# An antibody interface on a bacterial nucleotidyl transferase domain

An arginine, its long charged side chain rising from a β-strand, marks the site examined here on a polymerase nucleotidyl transferase domain-containing protein from the Patescibacteria group. The binder was an antibody Fv, numbered sequentially along each chain. All structures and effects described here came from a structural model and remain unverified predictions.

Target sequence: MDLQTIKQQALPVLKKHRVSRAAVFGSAVQGEMTAESDVDFLVELPNDVHGFDYIALKLDLEDELKKSLGRDVDVVEYKLIKPSLKSYILPTQMPIY

Starting design: VH: EVKLVESGGGLVQPGGSLTLSCATSGFTLSFYYMYWVRQTPEKRLEWVAYIDTYDDDTYYSDAVKGRFTISRDNAKNTLFLQMSRLKSEDTAVYYCARFWMMFMDYWGQGTSVTVSS VL: DVVMTQTPLSLPVSLGDQASISCRSSQSLLDPDGNNLLHWYLQKPGQSPKLLIYKASNRASGVPDRFSGSGSGTDFTLKISRVEAEDLGVYFCSQGVEIYPVTFGGGTKLEIK

Predicted structure:
């Protein structure tokens, strides 16, 4: 599955969940993707969702992305990237929007 | 197509100020680490400053820290380098560069800064 | 800081010659995935630097196959199998292991003897 297909299939799901900023990172961008590889997303989630609603939003987003792409996904929030990984992850992202 | 175009260089006296601009097109500026790199008269390449993505944290070489400010305006697709208290050692051609996949994949054409009394 | 040392500083050649440029780093440029984060840029006369080789051995888009990169860890080589007039300029190596700061070699000027 190439990056353009990932972008096209993920875009309506991301918009439905009110994701304000999104990118792909990891093996899919670096050309190291295997059939078993997860697709890794960076997202900015809505600021007005808390508690159980936040957990539900994130789980629904991951489930719908998994269904749309036909493989496991990993959703990482920009604001929760560990500082030690920031300079490794962010310079290698591919923007969705 | 990715384009980077620097402007704002010129001749300035020691202690003076200058603001360089880098007009970008062909990519979403807010997603990329962006660098200013300078080339000295001796033709050495030196990093000057960079701005990261998302948080827009800024980083500076020791040679310019406290004197230069990197910034960007994503709505105008423009990267800036505000330079103050300029020294003769700051004389160089200044490039903006897009940093992606751990290398600088696109460079501008450069703008010349000469600091001379 | 990762120190990058290039040799030679000047490399006079005749057109059609093979050219070889060395770059050494003060520390290993291997990342955990086994990639060598060593990159080559070419600055042609009157132009800005442009990416030539990334990750030690991968040619950037549009770079002819007469350019090849090799090496691992701390020692790297750029070879040009048959130098053409368009290959003249200054070659820089750079490391991508540490981005605060990114560092460059001192450059190698490829010129007609």
């Amino acid at each position: 599955m190439d990056l353009q297909t990932i972008k096209q299939q993920a875009l309506p799901v991301l918009k439905k969940h009110r994701v304000s900023r999104a990118a792909v990172f990891g093996s899919a961008v670096q050309g190291e993707m295997t059939a078993e590889s997860d697709v890794d997303f960076l997202v900015e989630l809505p600021n007005d969702v808390h508690g159980f609603d936040y957990i539900a939003l994130k789980l629904d987003l991951e489930d719908e992305l998994k269904k749309s792409l036909g493989r496991d996904v990993d959703v990482v929030e920009y604001k929760l990237i560990k500082p030690s990984l920031k300079s490794y992850i962010l310079p290698t992202q591919m923007p969705i929007y | 197509e990715v384009k980077l175009v620097e402007s704002g260089g010129g001749l300035v006296q020691p202690g003076g100020s200058l603001t360089l601009s880098c007009a970008t097109s062909g990519f979403t500026l807010s997603f990329y680490y962006m660098y200013w790199v300078r080339q000295t008269p001796e033709k050495r390449l030196e990093w000057v400053a960079y701005i990261d993505t998302y948080d827009d944290d800024t980083y500076y070489s020791d040679a310019v820290k406290g004197r230069f400010t990197i910034s960007r305006d994503n709505a105008k697709n423009t990267l800036f380098l505000q330079m103050s208290r300029l020294k003769s050692e700051d004389t160089a051609v200044y490039y903006c560069a897009r940093f992606w996949m751990m290398f600088m994949d696109y460079w501008g054409q450069g703008t010349s800064v000469t600091v001379s009394s | 800081d990762v120190v990058m040392t290039q040799t030679p500083l000047s490399l006079p050649v005749s057109l059609g010659d093979q050219a070889s440029i060395s770059c050494r780093s003060s520390q290993s440029l291997l990342d955990p995935d086994g990639n060598n984060l060593l990159h080559w840029y070419l600055q042609k006369p009157g132009q800005s630097p442009k990416l030539l080789i990334y990750k030690a051995s991968n040619r950037a888009s549009g770079v002819p196959d007469r350019f090849s990169g090799s090496g691992s860890g701390t020692d790297f080589t750029l070879k040009i199998s048959r130098v053409e007039a368009e290959d003249l300029g200054v070659y820089f190596c750079s490391q991508g292991v540490e981005i605060y700061p990114v560092t460059f070699g001192g450059g190698t000027k490829l010129e007609i003897k």

Each variant was made from, and compared with, the best design so far, called the working design. Residues labelled heavy or light belong to the antibody.

## The heavy-chain loops over the strands and helices

According to the structural model, heavy Tyr54→Phe decreased binding. This CDR-H2 tyrosine had rested against target Arg21, Glu44, Tyr78 and Lys79 and hydrogen-bonded to Glu44. Phenylalanine gave no reliable pose, suggesting that the hydroxyl helped locate the ring. The starting sequence remained the working design.

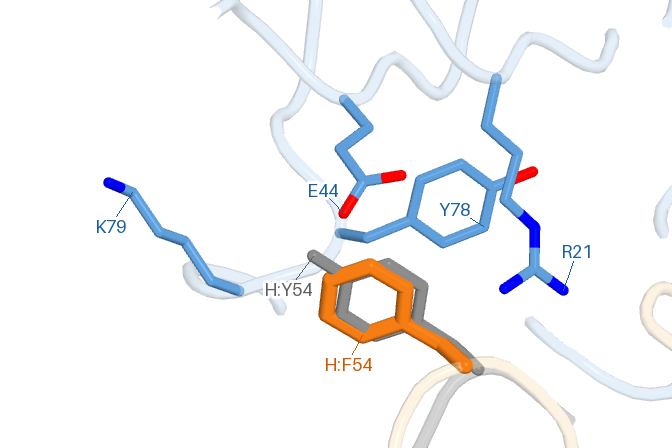
Heavy Tyr54→Phe near target Arg21, Glu44, Tyr78 and Lys79, with the old side chain gray, the new one orange and target residues blue. These views use one predicted model apiece and draw its polar contacts as dashes; some don't hold up in repeat predictions, and the text doesn't count them.

The heavy Phe99→Tyr variant showed reduced predicted binding and was dropped. Either ring in CDR-H3 packed against target Pro91, but heavy Met102 shifted from target Thr92 toward Tyr88. These contacts did not clearly explain the loss.

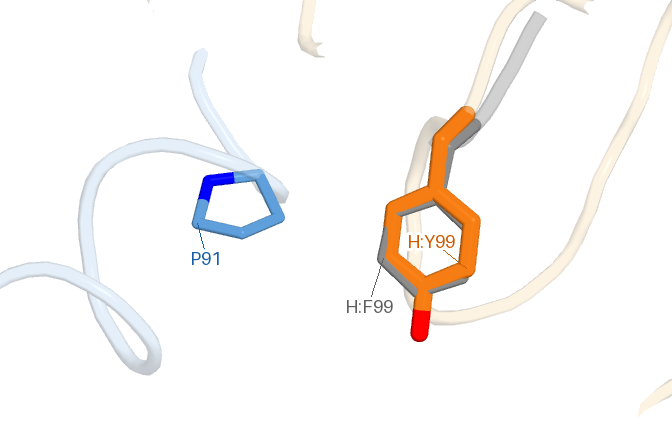
Heavy Phe99→Tyr beside target Pro91.

The variant combining heavy Asp52→Glu, heavy Thr53→Val and light Val97→Leu was a weaker predicted binder than the working design. Heavy Asp52 had formed a salt bridge with target Lys86, heavy Thr53 had grazed target Arg21, Leu90 and Gln93, and light Val97 had made no stable contact. The discarded variant had no dependable pose, and no single substitution could be blamed.

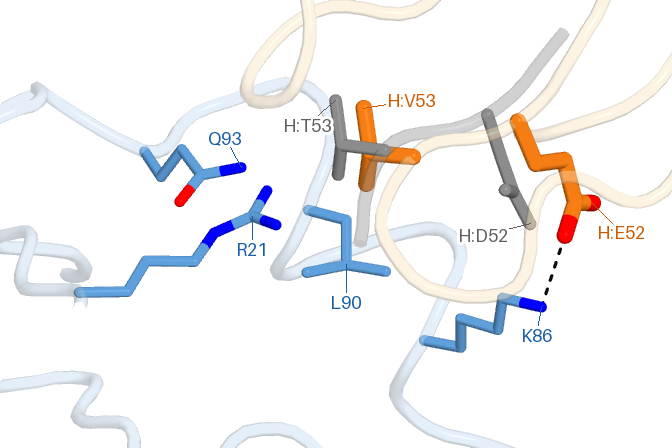
Heavy Thr53→Val and Asp52→Glu with target Arg21, Lys86, Leu90 and Gln93.

In the heavy Ser30→Leu variant, the modelled hold on the target was much weaker. This CDR-H1 serine had made a backbone hydrogen bond with target Arg21. Leucine left the pose uncertain, perhaps because its bulk displaced the loop, so serine stayed.

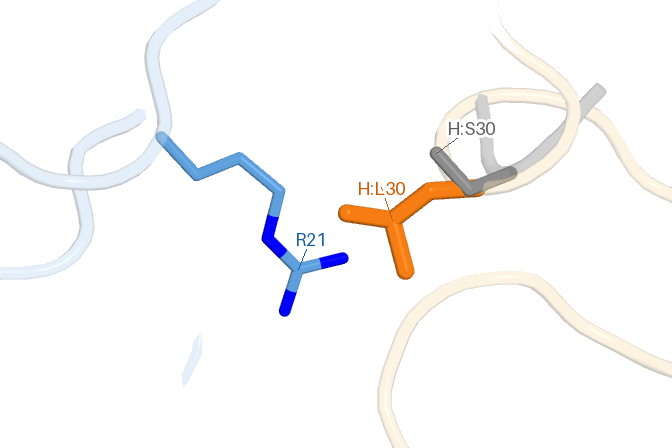
Heavy Ser30→Leu beside target Arg21.

For heavy Thr53→Arg, predicted binding was far lower, and threonine was retained. It had only brushed target Arg21, Leu90 and Gln93, yet its replacement could not be placed with confidence. A long cation may have been both crowded and repelled by the target's arginine.

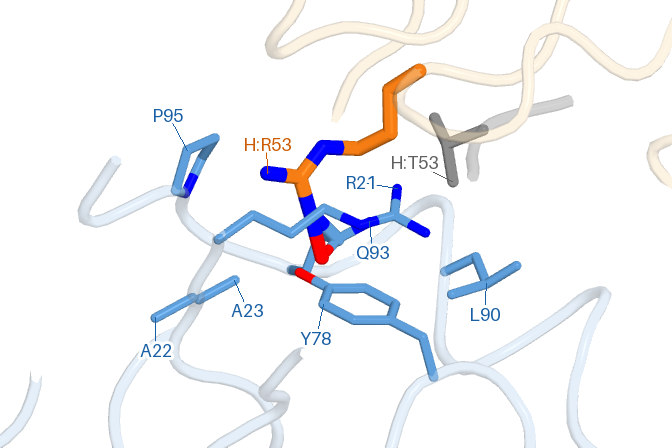
Heavy Thr53→Arg near target Arg21, Tyr78, Leu90 and Gln93.

Computed binding after heavy Tyr33→Arg deteriorated sharply, and the substitution was rejected. The CDR-H1 ring had covered target Leu90 and Pro91, whereas arginine yielded no settled complex. That nonpolar patch probably offered a charge little compensation for lost water.

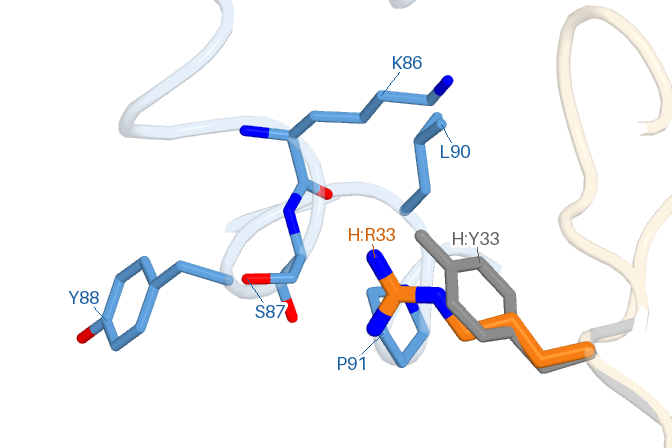
Heavy Tyr33→Arg, overlaid on the earlier pose, near target Lys86, Leu90 and Pro91.

The model indicated that heavy Thr53→Asn, Tyr54→Lys and Asp57→Gly together greatly decreased binding. They altered a light contact with target Leu90, removed the ring bonded to target Glu44 and deleted an acid paired with target Lys86. No credible pose emerged to separate these effects, and none of the substitutions was kept.

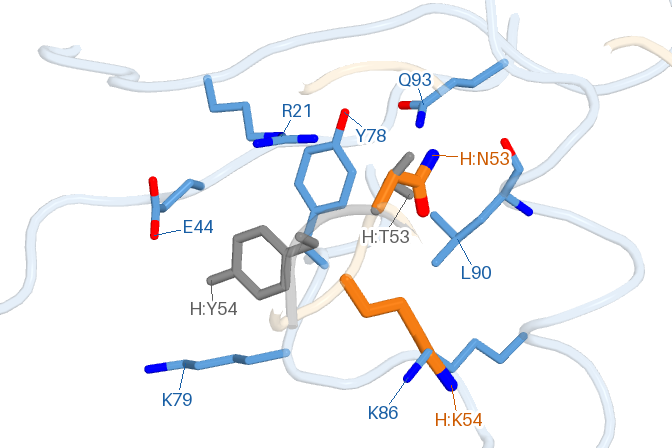
Heavy Tyr54→Lys and Thr53→Asn, overlaid on the earlier pose, near target Arg21, Glu44, Lys86 and Leu90.

The heavy Phe31→Leu variant showed greatly reduced predicted binding and was set aside. This CDR-H1 phenylalanine had lain across target Arg21, Ala22, Ala23, Gln93, Pro95 and Tyr97, with a backbone hydrogen bond to Gln93. Leucine preserved hydrophobicity but not a trustworthy pose, possibly because its branched shape fitted poorly.

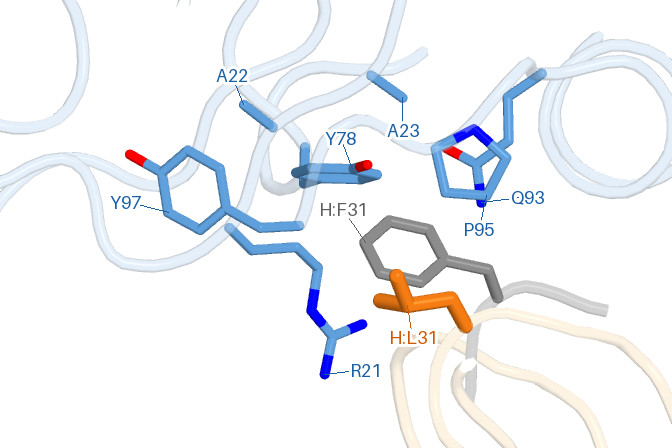
Heavy Phe31→Leu near target Arg21, Gln93, Pro95 and Tyr97.

The variant carrying heavy Phe31→Glu, Thr53→Gln and Asp57→Trp was predicted to be a far weaker binder and was discarded. It put charge where a ring had met target Pro95, lengthened the residue near target Leu90 and removed a partner of target Lys86. Any of these could have accounted for its unresolved pose.

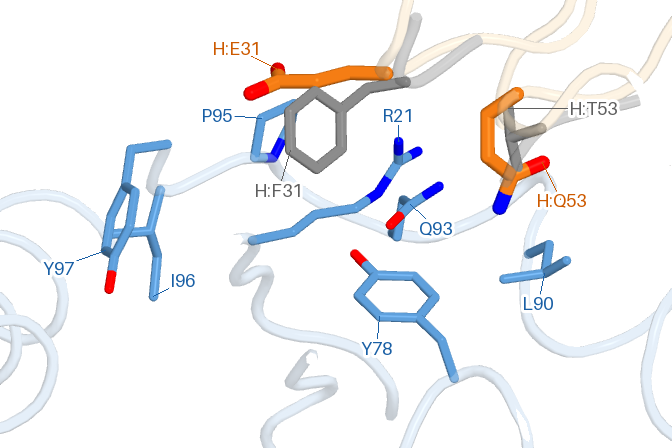
Heavy Phe31→Glu and Thr53→Gln, overlaid on the earlier pose, near target Arg21, Leu90, Gln93 and Pro95.

With heavy Ser30→Asp, Asp52→Asn and Thr53→Asp, the computed hold was much weaker. Two acids were introduced near target Arg21, while one that had paired with target Lys86 was neutralised. Despite the apparent charge match with the arginine, no convincing pose formed, and the set was dropped.

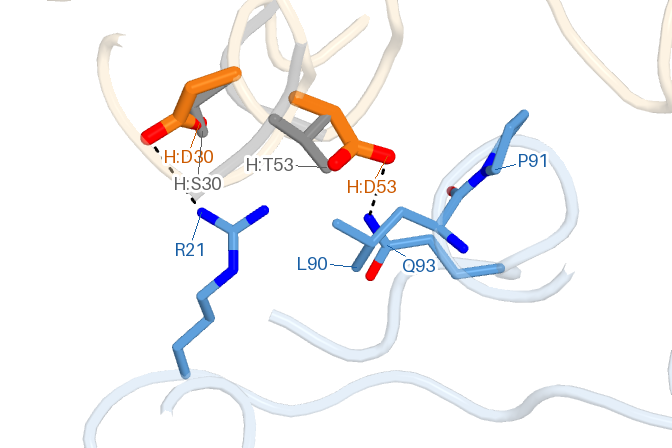
Heavy Thr53→Asp and Ser30→Asp near target Arg21, Leu90, Pro91 and Gln93.

For heavy Tyr54→Glu, modelled binding was far lower, so tyrosine stayed. The pose became uncertain, plausibly because the ring's packing was lost and a carboxylate could not replace the hydrogen bond donated to target Glu44.

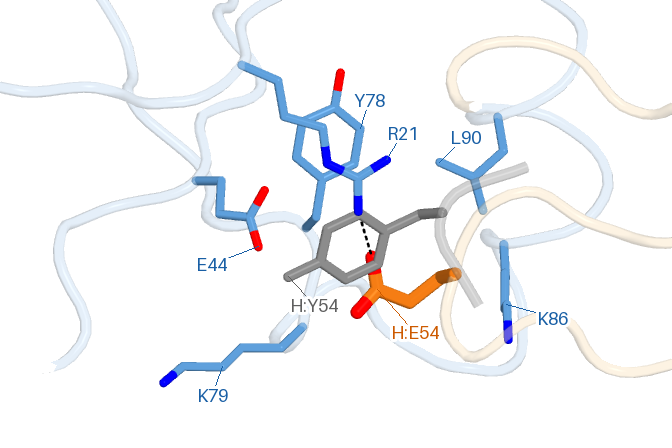
Heavy Tyr54→Glu near target Arg21, Glu44, Tyr78 and Lys86.

Predicted binding after heavy Tyr32→Pro deteriorated severely, and the variant was abandoned. This CDR-H1 tyrosine had packed against target Pro95, while proline gave no reliable arrangement. It removed the aromatic ring and may also have distorted the loop.

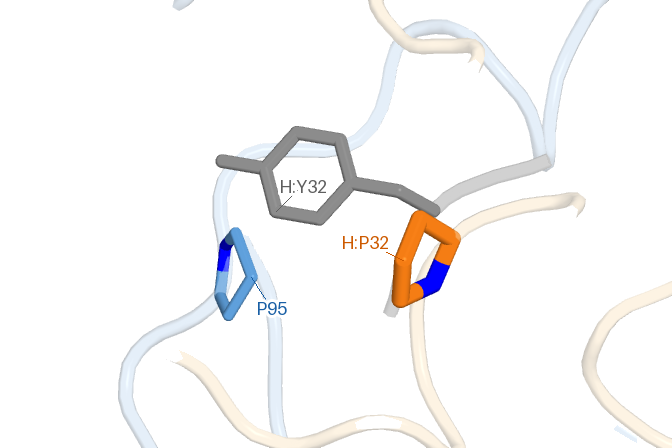
Heavy Tyr32→Pro beside target Pro95.

According to the model, heavy Phe31→Met increased binding, and it entered the working design. Methionine kept the packing on target Arg21 and Pro95 and the backbone bond to Gln93, although it touched less of the target than phenylalanine had. Given the result with leucine, a flexible, unbranched chain may have mattered more than hydrophobicity alone.

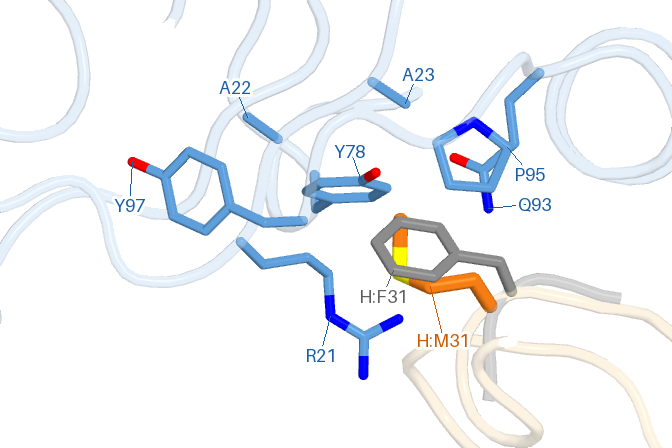
Heavy Phe31→Met near target Arg21, Gln93, Pro95 and Tyr97.

The variant with heavy Met31→His, Asp52→Ala and Met102→Trp showed greatly reduced predicted binding and was not kept. It changed the residue on target Arg21 and Pro95, removed a salt bridge to target Lys86 and enlarged the CDR-H3 side chain against target Pro91 and Thr92. With the pose unresolved, their contributions could not be distinguished.

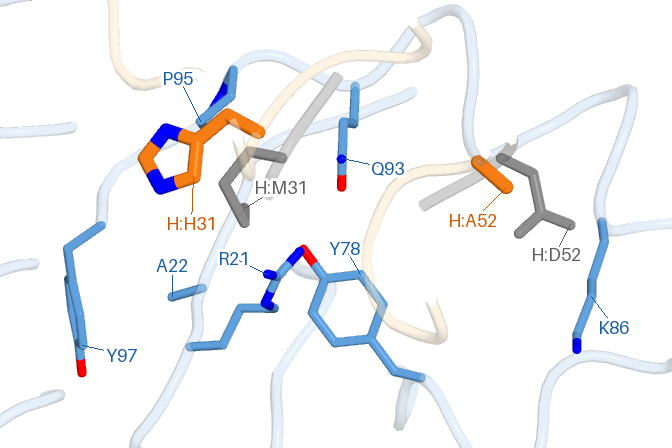
Heavy Met31→His and Asp52→Ala near target Arg21, Lys86, Gln93 and Pro95.

## The light-chain edge of the site

The light Asp33→Tyr variant was a stronger predicted binder and became the working design. The CDR-L1 aspartate had hydrogen-bonded to target Tyr88 but sat close to the like charge of target Glu32. Tyrosine packed against target Gly26, Ser27, Gln30 and Tyr88, while light Asp31 gained packing and a hydrogen bond with Tyr88, and heavy Met31 reached target Tyr97. Added packing and relief of repulsion may both have helped.

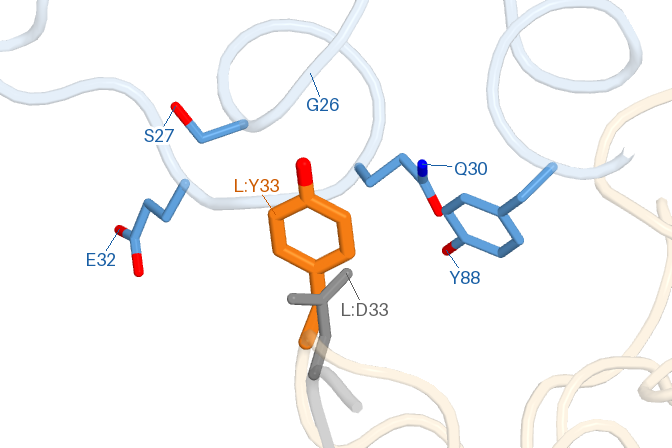
Light Asp33→Tyr near target Gly26, Ser27, Gln30, Glu32 and Tyr88.

With heavy Phe103→Asn, light Tyr33→Asp and light Glu98→Pro, the modelled hold was stronger, and all three were carried forward. The restored aspartate made no stable contact, and the light Asp31 hydrogen bond disappeared, as did packing of heavy Met31 on target Tyr97 and heavy Met102 on target Thr92. In CDR-L3, however, proline lay against target Ser87 and Tyr88, where glutamate had made no lasting contact. Neither residue at heavy position 103 steadily touched the target. The proline offered a plausible explanation, but its effect was not isolated.

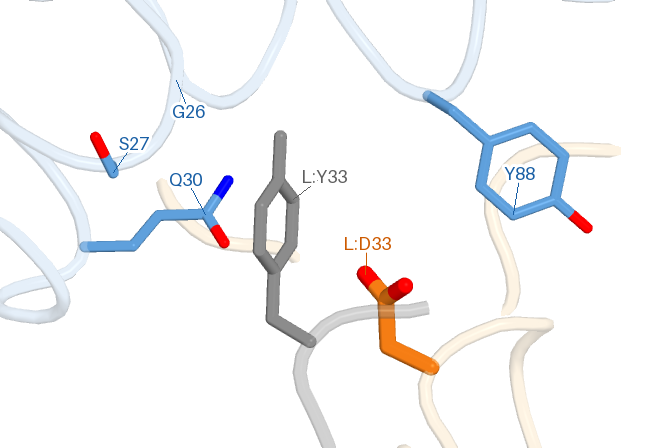
Light Tyr33→Asp near target Gly26, Ser27, Gln30 and Tyr88.

## The tyrosines of CDR-H1 and CDR-H2

For heavy Tyr32→Leu, predicted binding was far lower, and tyrosine was retained. Leucine still packed against target Pro95, and heavy Thr28 joined it, so the contacts did not explain the loss. Together with the proline substitution at this position, the result suggested a preference for the aromatic ring.

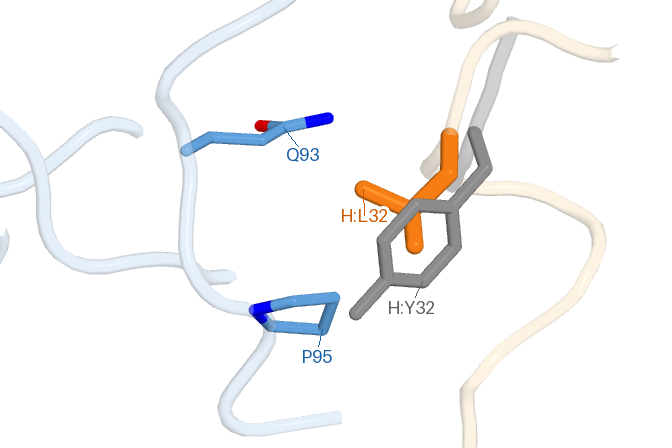
Heavy Tyr32→Leu near target Gln93 and Pro95.

Computed binding after heavy Tyr54→Asp deteriorated, and the working design stood. Aspartate gave up target Arg21, Glu44 and Tyr78 for a salt bridge with target Lys86. Heavy Asp55 lost its own bridge to that lysine and heavy Thr53 left target Leu90, although heavy Met31 gained packing on target Gln93. The new ion pair thus seemed merely to replace an existing one, at the cost of the ring's contacts.

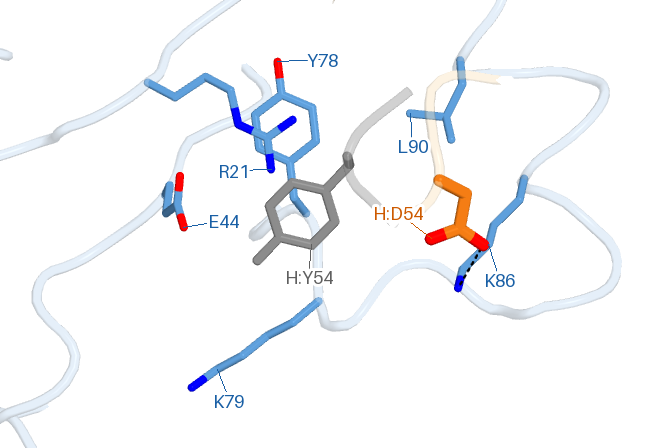
Heavy Tyr54→Asp near target Arg21, Glu44, Tyr78 and Lys86.

## What the target favored

The best design differed from the start by heavy Phe31→Met, heavy Phe103→Asn and light Glu98→Pro. It was predicted to bind far better, with a confidently modelled interface.

Final design: VH: EVKLVESGGGLVQPGGSLTLSCATSGFTLSMYYMYWVRQTPEKRLEWVAYIDTYDDDTYYSDAVKGRFTISRDNAKNTLFLQMSRLKSEDTAVYYCARFWMMNMDYWGQGTSVTVSS VL: DVVMTQTPLSLPVSLGDQASISCRSSQSLLDPDGNNLLHWYLQKPGQSPKLLIYKASNRASGVPDRFSGSGSGTDFTLKISRVEAEDLGVYFCSQGVPIYPVTFGGGTKLEIK

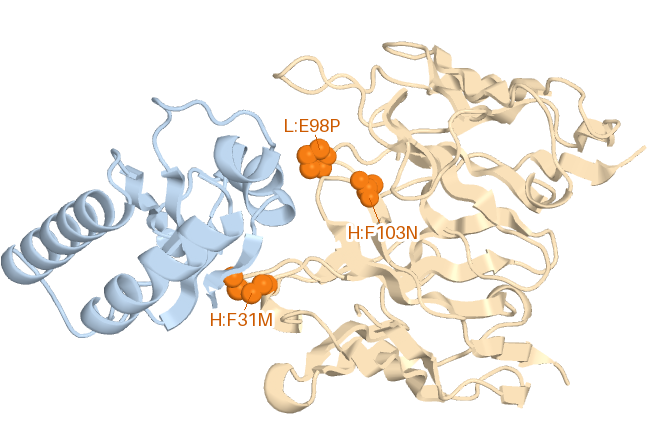
The final complex, with the target pale blue, the binder pale orange and side chains that differ from the start as orange spheres.

Around target Arg21 and Pro95, the predictions favored flexible methionine at heavy position 31, an aromatic tyrosine at 32 and a small serine at 30. Heavy Thr53 hydrogen-bonded to target Arg21 in the final model, and heavy Tyr54 supplied both a ring and a hydroxyl for target Glu44. Target Leu90 and Pro91 were best covered by heavy Tyr33 and Phe99, while heavy Asp55 provided the acid for target Lys86.

Heavy Trp100 and Met101, never substituted, packed on target Val29 and hydrogen-bonded to the target backbone at Gln93 and Pro91, respectively. Target Tyr88 was met by nonpolar side chains from heavy Met102 and light Pro32, Pro98 and Ile99. Tyrosine at light position 33 helped in one background but was absent from the best design.

The predictions argued against leucine at heavy positions 30 to 32, proline at 32, arginine at 33 or 53, an added hydroxyl at 99, and every tested replacement of heavy Tyr54. Overall, they favored preserving the heavy-chain tyrosines and well-fitted nonpolar packing over introducing new charges.